Student: How does a nanobody grip a helix and a neighboring strand where glycines leave backbone exposed and greasy side chains lie among charged ones? That is the problem posed by this site on a bacterial N-acetyltransferase.

The target is: MAPGTIRTARETDLPDIVAIYNASIPGRLATADTEPVTVAQRADWFRSFDPSSRPLWVLEEGGEVRAWLSLRSFYGRPAYHRTVEMAVYVASEYQRRGYAGRLLAHALEAAPGLGIATLLAFVFAHNGPSVDLFMRHGFAGWGRLPRVAELDGVERDLLILGRRL

The starting nanobody is: QVQLVESGGGLVQAGGSLRLSCAASGSTLRDSDVGWYRQAPGKQRELVATIILKDFIRYADSVKGRFTISRDNAKNTVYLQMNSLKPEDTAVYYCRHIEVTSDSQPIYWGQGTQVTVSS

Predicted starting complex, target first:
């Protein structure tokens, strides 16, 4: 069992959240962003979360943020209000320690109480570890969007993984 | 009343091969994500291989190039061909089934079949 505490992100966590996100960009696996973002650029993004409906959680160990998970509205239209898209990121030196799985399990447990009936993950098909993580937690393959992304001149497929609650 | 029945396990010497089968009843394999997991004594159950979206296949790094997952929709059966077996492949192997088209996406597991690889 991985150590650490899962809690709601505070605005003072944003520099760590951004650092973890930016560390994922060079690998061309986890994100469609190709250039680092700044804390200032993510301030409005951070403030858009609401712990009662669309949380942002961190996993903290020894006073340091090791991983984070976000739930955001899918597509932003009223008919989708019970559906969220999920993103999870782990600090590079702490990967493969079960932190992503703990955050994902936490989100699955909490989601019904937040009024959420459906969770989606949009995962690049070549991101094997992420696909395996979601499959282990009962997500199913709902769609494949062929060649919708281009990373360093290489076309990539996007998977839609889904779970009903 | 969905049932998954694994077969084909047994004792085999290192370097040998086995083929596992998972026969499904009460569920249509065609409309499901399927996979094989394994659990060695004292360890957590781990993913070995999956098929999702009809033909998107993933393997654990430890088995790539040695194991092949396949399915026969007409026989409602999933297979795991295991070649070049190693003692560390010793485990109980479980078939898993997720009904993608069902409202609740239920997850079904088989009873498991023992694979033992001796040196």
């Amino acid at each position: 069992m991985a150590p650490g505490t899962i809690r709601t992100a505070r605005e003072t966590d944003l520099p760590d959240i951004v650092a973890i996100y930016n560390a994922s960009i060079p690998g061309r696996l986890a994100t469609a962003d190709t250039e680092p973002v700044t804390v200032a650029q993510r301030a409005d993004w951070f403030r858009s979360f609401d712990p009662s409906s669309r949380p942002l959680w961190v996993l903290e160990e020894g006073g340091e943020v090791r991983a984070w998970l976000s739930l955001r509205s899918f597509y932003g239209r009223p008919a989708y209000h019970r559906t969220v898209e999920m993103a999870v990121y782990v600090a590079s030196e702490y990967q493969r320690r079960g932190y992503a799985g703990r955050l994902l399990a936490h989100a699955l447990e909490a989601a019904p109480g937040l009024g959420i009936a459906t969770l989606l993950a949009f995962v690049f098909a070549h991101n094997g570890p992420s696909v395996d993580l979601f499959m282990r937690h009962g997500f199913a393959g709902w769609g494949r969007l062929p060649r919708v992304a281009e990373l360093d001149g290489v076309e990539r497929d996007l998977l839609i993984l889904g779970r009903r609650l | 009343q969905v049932q998954l029945v694994e077969s084909g396990g047994g004792l085999v010497q290192a370097g040998g091969s086995l083929r596992l089968s998972c026969a499904a009843s009460g569920s249509t394999l065609r409309d499901s994500d399927v996979g094989w997991y394994r659990q060695a004594p004292g360890k957590q159950r781990e993913l070995v291989a999956t098929i999702i979206l009809k033909d998107f296949i993933r393997y654990a790094d430890s088995v790539k190039g040695r194991f092949t997952i396949s399915r026969d929709n007409a026989k409602n059966t999933v297979y795991l061909q295991m070649n070049s077996l190693k003692p560390e492949d010793t485990a109980v192997y479980y078939c898993r089934h997720i009904e993608v088209t069902s409202d609740s996406q239920p997850i079904y597991w088989g009873q498991g079949t023992q694979v033992t690889v001796s040196s």

Tutor: Every structure and outcome here is a computed prediction, untested by experiment. Numbering runs sequentially along each chain, without an antibody scheme. Of the residues we discuss, those from 125 upward are the target's and the rest are the binder's.

Student: Is I98N with S104D enhancing, neutral or detrimental for predicted affinity?

Tutor: Detrimental. In CDR3, N98 trades packing on target G138 for a hydrogen bond to the F139 backbone, and D104 loses serine's faint touch on R164. The new bond may not repay the cost of taking a polar group out of water. The start remains the incumbent.

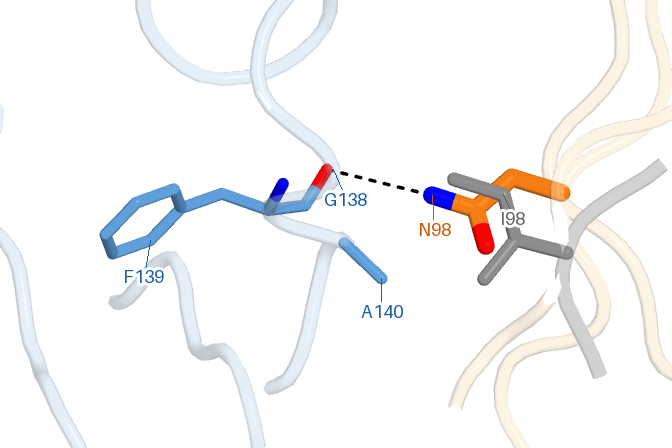
I98N beside target G138, F139 and A140, with the old side chain gray, the new one orange and target residues blue. The close-ups each come from a single predicted structure, whose polar contacts are dashed; a bond that most other predictions lack is treated as absent in the text.

Student: Should I prioritize L53D with R58K and R96G?

Tutor: No, predicted binding falls sharply. In the incumbent's CDR2, L53 lies against target G141, W142 and G143, and R58 forms a salt bridge with D132. In CDR3, R96 hydrogen-bonds to the M135 backbone. The variant has no reliable placement, so the damage cannot be traced to one substitution.

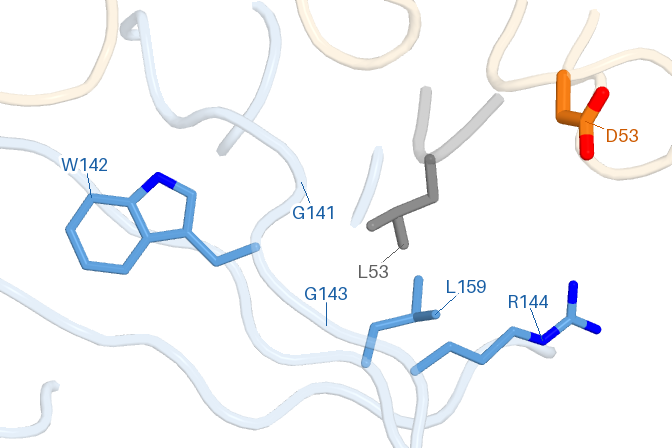
L53D laid onto the earlier design's pose, near target G141 through R144.

Student: Do D33S, L53V and R58K together weaken or strengthen binding?

Tutor: They are predicted to weaken it greatly. Besides altering those same CDR2 residues, they replace D33 in CDR1, which rests on target A140 and hydrogen-bonds to the G141 backbone. Shorter side chains might not reach their partners, but the pose is too uncertain to tell.

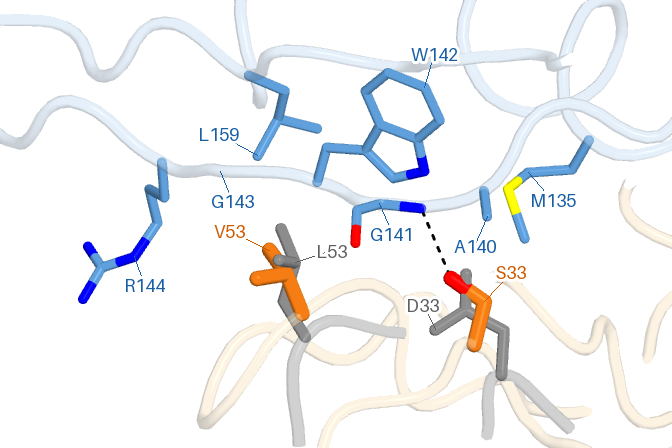
L53V and D33S near target A140, G141 and W142.

Student: How would you tag F56W with R58M and R96H: better, worse or tie?

Tutor: Better in the prediction, and all three carry forward. In CDR2, W56 offers a larger ring to phenylalanine's partners, target A125, R144 and L159. M58 gives up the D132 salt bridge, keeps G128 and adds V131. H96 packs against M135 where arginine bonds to its backbone. Framework Y37 gains contacts with D132 and R136, and the R45 backbone bonds to R136. Nonpolar packing may suit this helix, though no single substitution can take the credit.

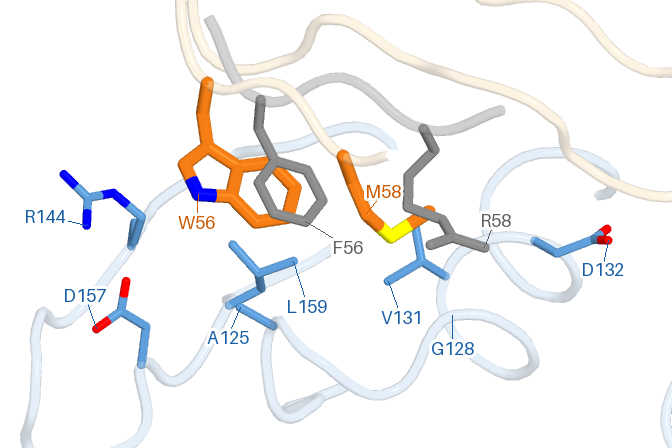
F56W and R58M among target A125, G128, V131, D132, R144 and L159.

Student: Quick check on I52M, L53W and Q105Y: gain, loss or wash?

Tutor: A large predicted loss. The incumbent's I52, in CDR2, touches target M135 and L159, while Q105, in CDR3, hydrogen-bonds to W142 and the backbones of G138 and G162. No trustworthy complex emerges, perhaps because the new rings crowd the interface.

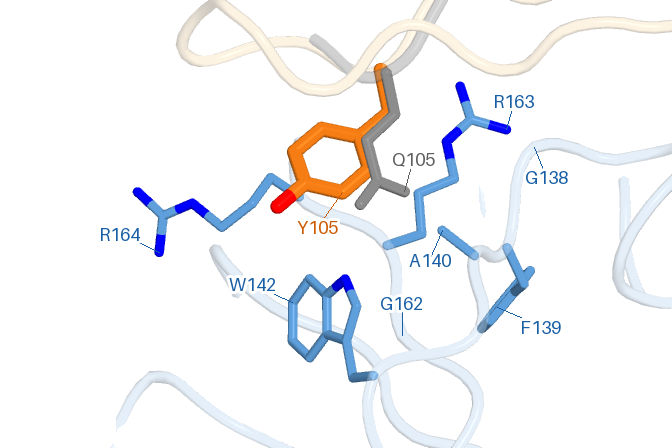
Q105Y near target G138, W142 and G162.

Student: What is the expected outcome of L53Y with I98Y?

Tutor: Probably much diminished binding. L53 lies along target G141 through R144, and I98 against M135 and G138. Tyrosines may be too bulky so near the target backbone, although their placement is uncertain.

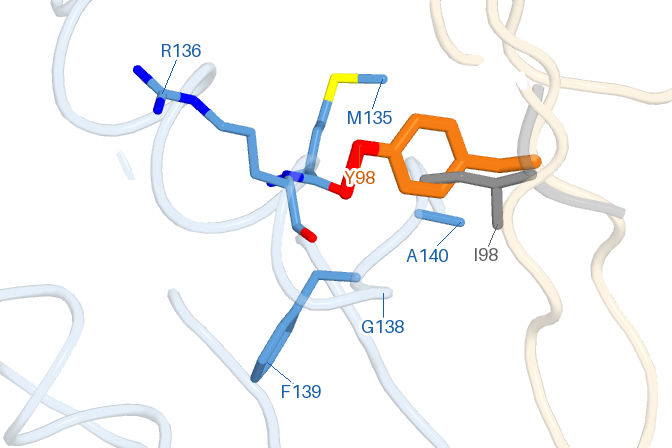
I98Y near target M135, G138 and A140.

Student: How would you classify L53K with I98V and V100I?

Tutor: Strongly detrimental to predicted affinity, with no dependable pose. Lysine brings charge to leucine's packing site, valine trims the side chain meeting target M135 and G138, and isoleucine enlarges the CDR3 residue on A140. Any of these could contribute.

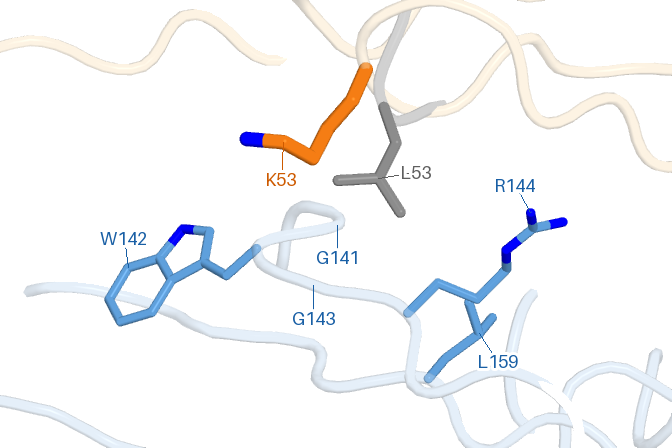
L53K beside target G141 through R144.

Student: Is L53Y with M58E worth prioritizing?

Tutor: No, expected binding drops steeply, and the docking is uncertain. Besides replacing leucine with a ring, this puts a carboxylate where methionine covers target G128 and V131, and nearby D132 might repel it.

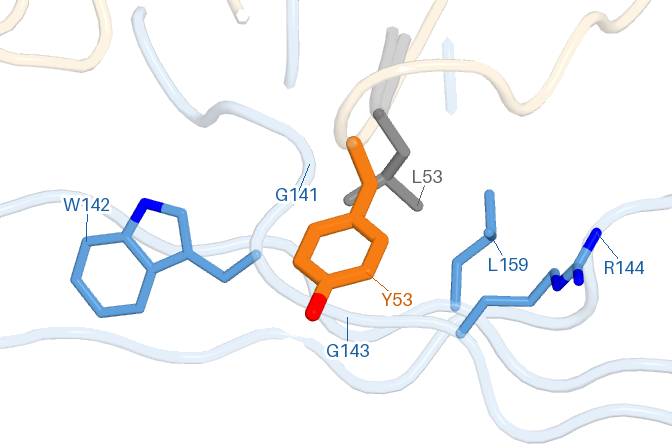
L53Y beside target G141 through R144 and L159.

Student: Do T50S, L53F and V100I strengthen or weaken binding?

Tutor: They weaken modelled binding greatly. Yet S50 in CDR2 still meets target M135, I100 still meets A140, and F53 keeps leucine's partners while adding L159. Elsewhere, binder I52 loses L159 and framework L47 loses V131, so the ring may gain its contact at its neighbors' expense.

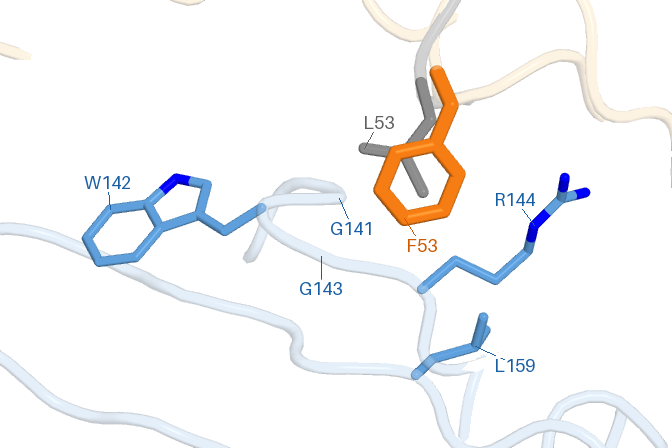
L53F with target G141 through R144 and L159.

Student: Better, worse or tie for L53V with Q105E?

Tutor: Far worse, as predicted, and without a credible pose. Valine shortens the reach toward the target strand. Glutamate resembles glutamine in shape but lacks its hydrogen-bond donor, which the backbone carbonyls of G138 and G162 may need.

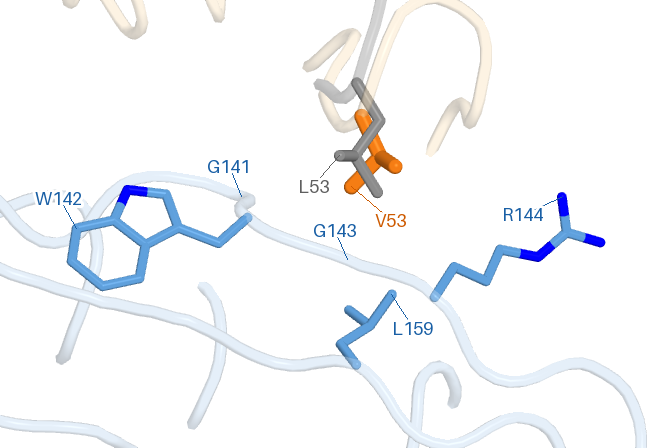
L53V alongside target G141 through R144.

Student: Is M58R with Q105W a gain, a loss or a wash?

Tutor: A heavy computed loss. Charge returns to where methionine meets target G128 and V131, and a bulky ring replaces the amide linking G138, W142 and G162. The new contacts cannot be read with confidence.

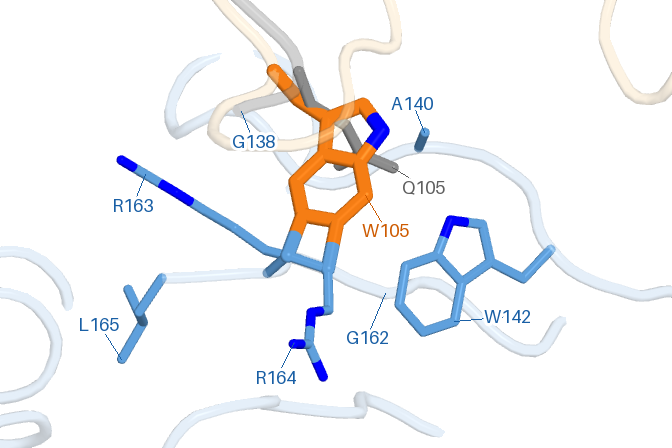
Q105W near target G138, W142 and G162.

Student: What should I expect from L53I, I98L and D103Y?

Tutor: Probably diminished binding. I53 loses target W142, L98 exchanges M135 for A140, and Y103 in CDR3 only grazes R164, as aspartate does. Binder L47 and I52 also lose V131 and L159, respectively. Even at equal side-chain size, branching appears to matter.

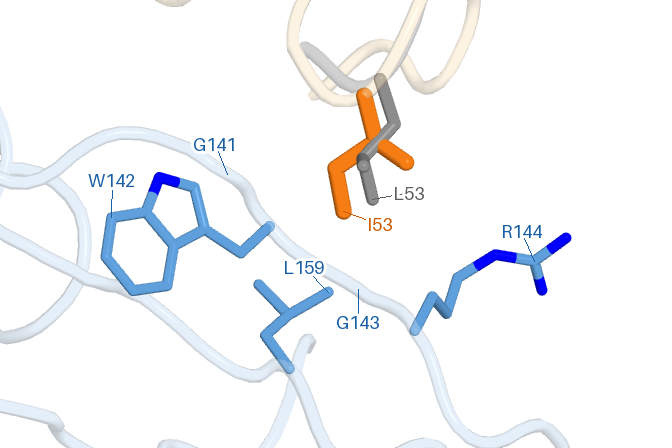
L53I beside target G141, W142, G143 and R144.

Student: Is H96Y with V100I enhancing, neutral or detrimental?

Tutor: About neutral for predicted affinity, so the incumbent stays. Y96 keeps the packing on target M135, and I100 keeps A140. Other changes may cancel out: binder D33 gains M135, for example, while I107 loses H137 and G138.

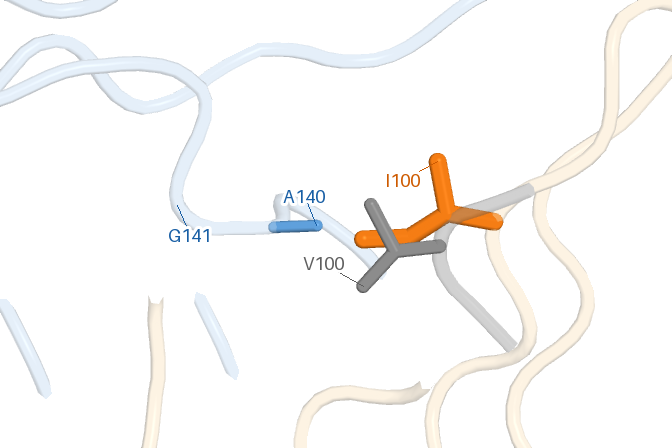
V100I next to target A140 and G141.

Student: Should I put I98G with D103W high on my list?

Tutor: No, modelled binding falls a long way, and no pose is convincing. Glycine removes the side chain covering target M135 and G138 and may loosen CDR3, while tryptophan replaces a residue that hardly reaches R164.

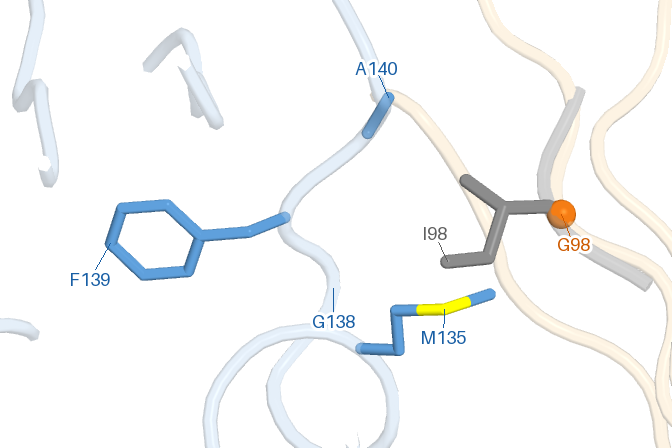
I98G near target M135 and G138.

Student: Does D33N with M58R weaken or strengthen binding?

Tutor: It weakens predicted binding severely. D33's bond to the target G141 backbone and M58's packing on the helix are both at stake, but the complex is too uncertain to show which suffers.

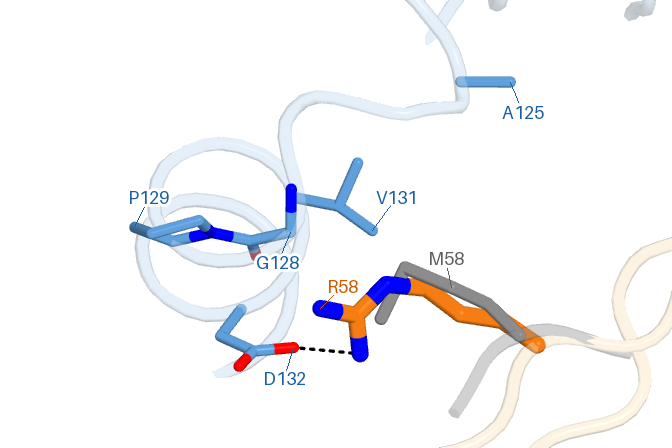
M58R near target G128, V131 and D132.

Student: Which tag fits D103A with I107L?

Tutor: Better by prediction, making this the incumbent. A103 skims target R164, much like aspartate. Also in CDR3, L107 replaces packing on H137 and G138 with light touches on M135, R136 and G138, and Q105 shifts its packing from W142 to A140. These contacts do not explain the gain.

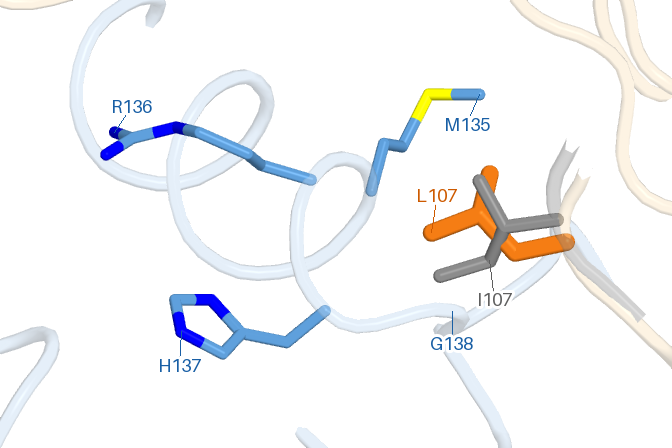
I107L beside target M135, R136, H137 and G138.

Student: Gain, loss or wash for K54E with M58R?

Tutor: A large predicted loss. R58 keeps target G128 but loses V131. Binder Y37 and L47 lose their hydrogen bonds to D132, and I52 loses L159. Position 54 in CDR2 makes no stable contact either way, which points toward arginine, though the charge reversal could also matter.

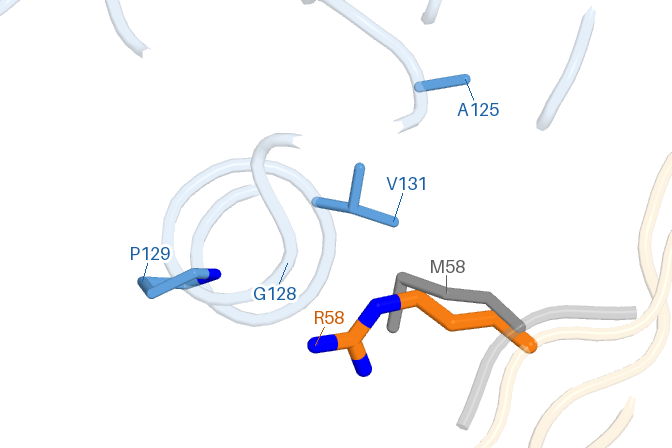
M58R near target A125, G128, P129 and V131.

Student: Which design comes out best overall?

Tutor: The one carrying F56W, R58M, R96H, D103A and I107L. It is predicted to be far better than the start, with a confidently modelled interface.

Its sequence is: QVQLVESGGGLVQAGGSLRLSCAASGSTLRDSDVGWYRQAPGKQRELVATIILKDWIMYADSVKGRFTISRDNAKNTVYLQMNSLKPEDTAVYYCHHIEVTSASQPLYWGQGTQVTVSS

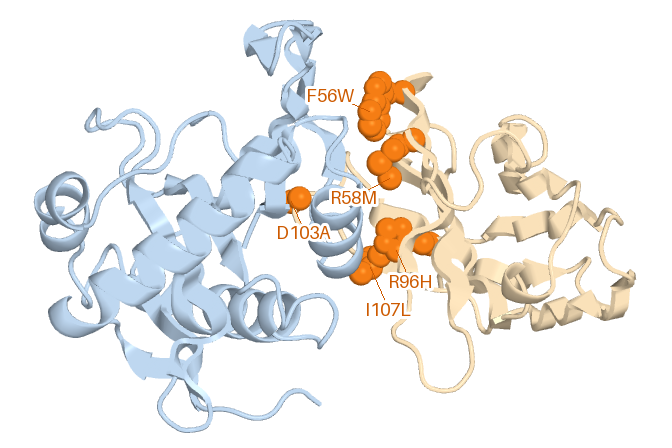
The final complex, with the target pale blue, the binder pale orange and side chains that differ from the start as orange spheres.

Student: So what does this target want from a binder?

Tutor: The predictions favor fitted nonpolar packing, with hydrogen bonds to exposed backbone. In CDR2, that means leucine at 53 along target G141 through R144, an aromatic ring at 56, methionine at 58 on G128 and V131, and T50 and I52 on M135. In CDR3, they favor histidine or tyrosine at 96, isoleucine at 98 and a small branched residue at 100. D33 and Q105 supply backbone hydrogen bonds, and framework Y37 and L47 hold the helix. A103 and L107 help as a pair, for unclear reasons.

They disfavor replacing L53, I98, D33 or Q105, or putting charge back at 58. Every variant that does so fares worse, but each carries several substitutions, so these preferences are inferred from combinations.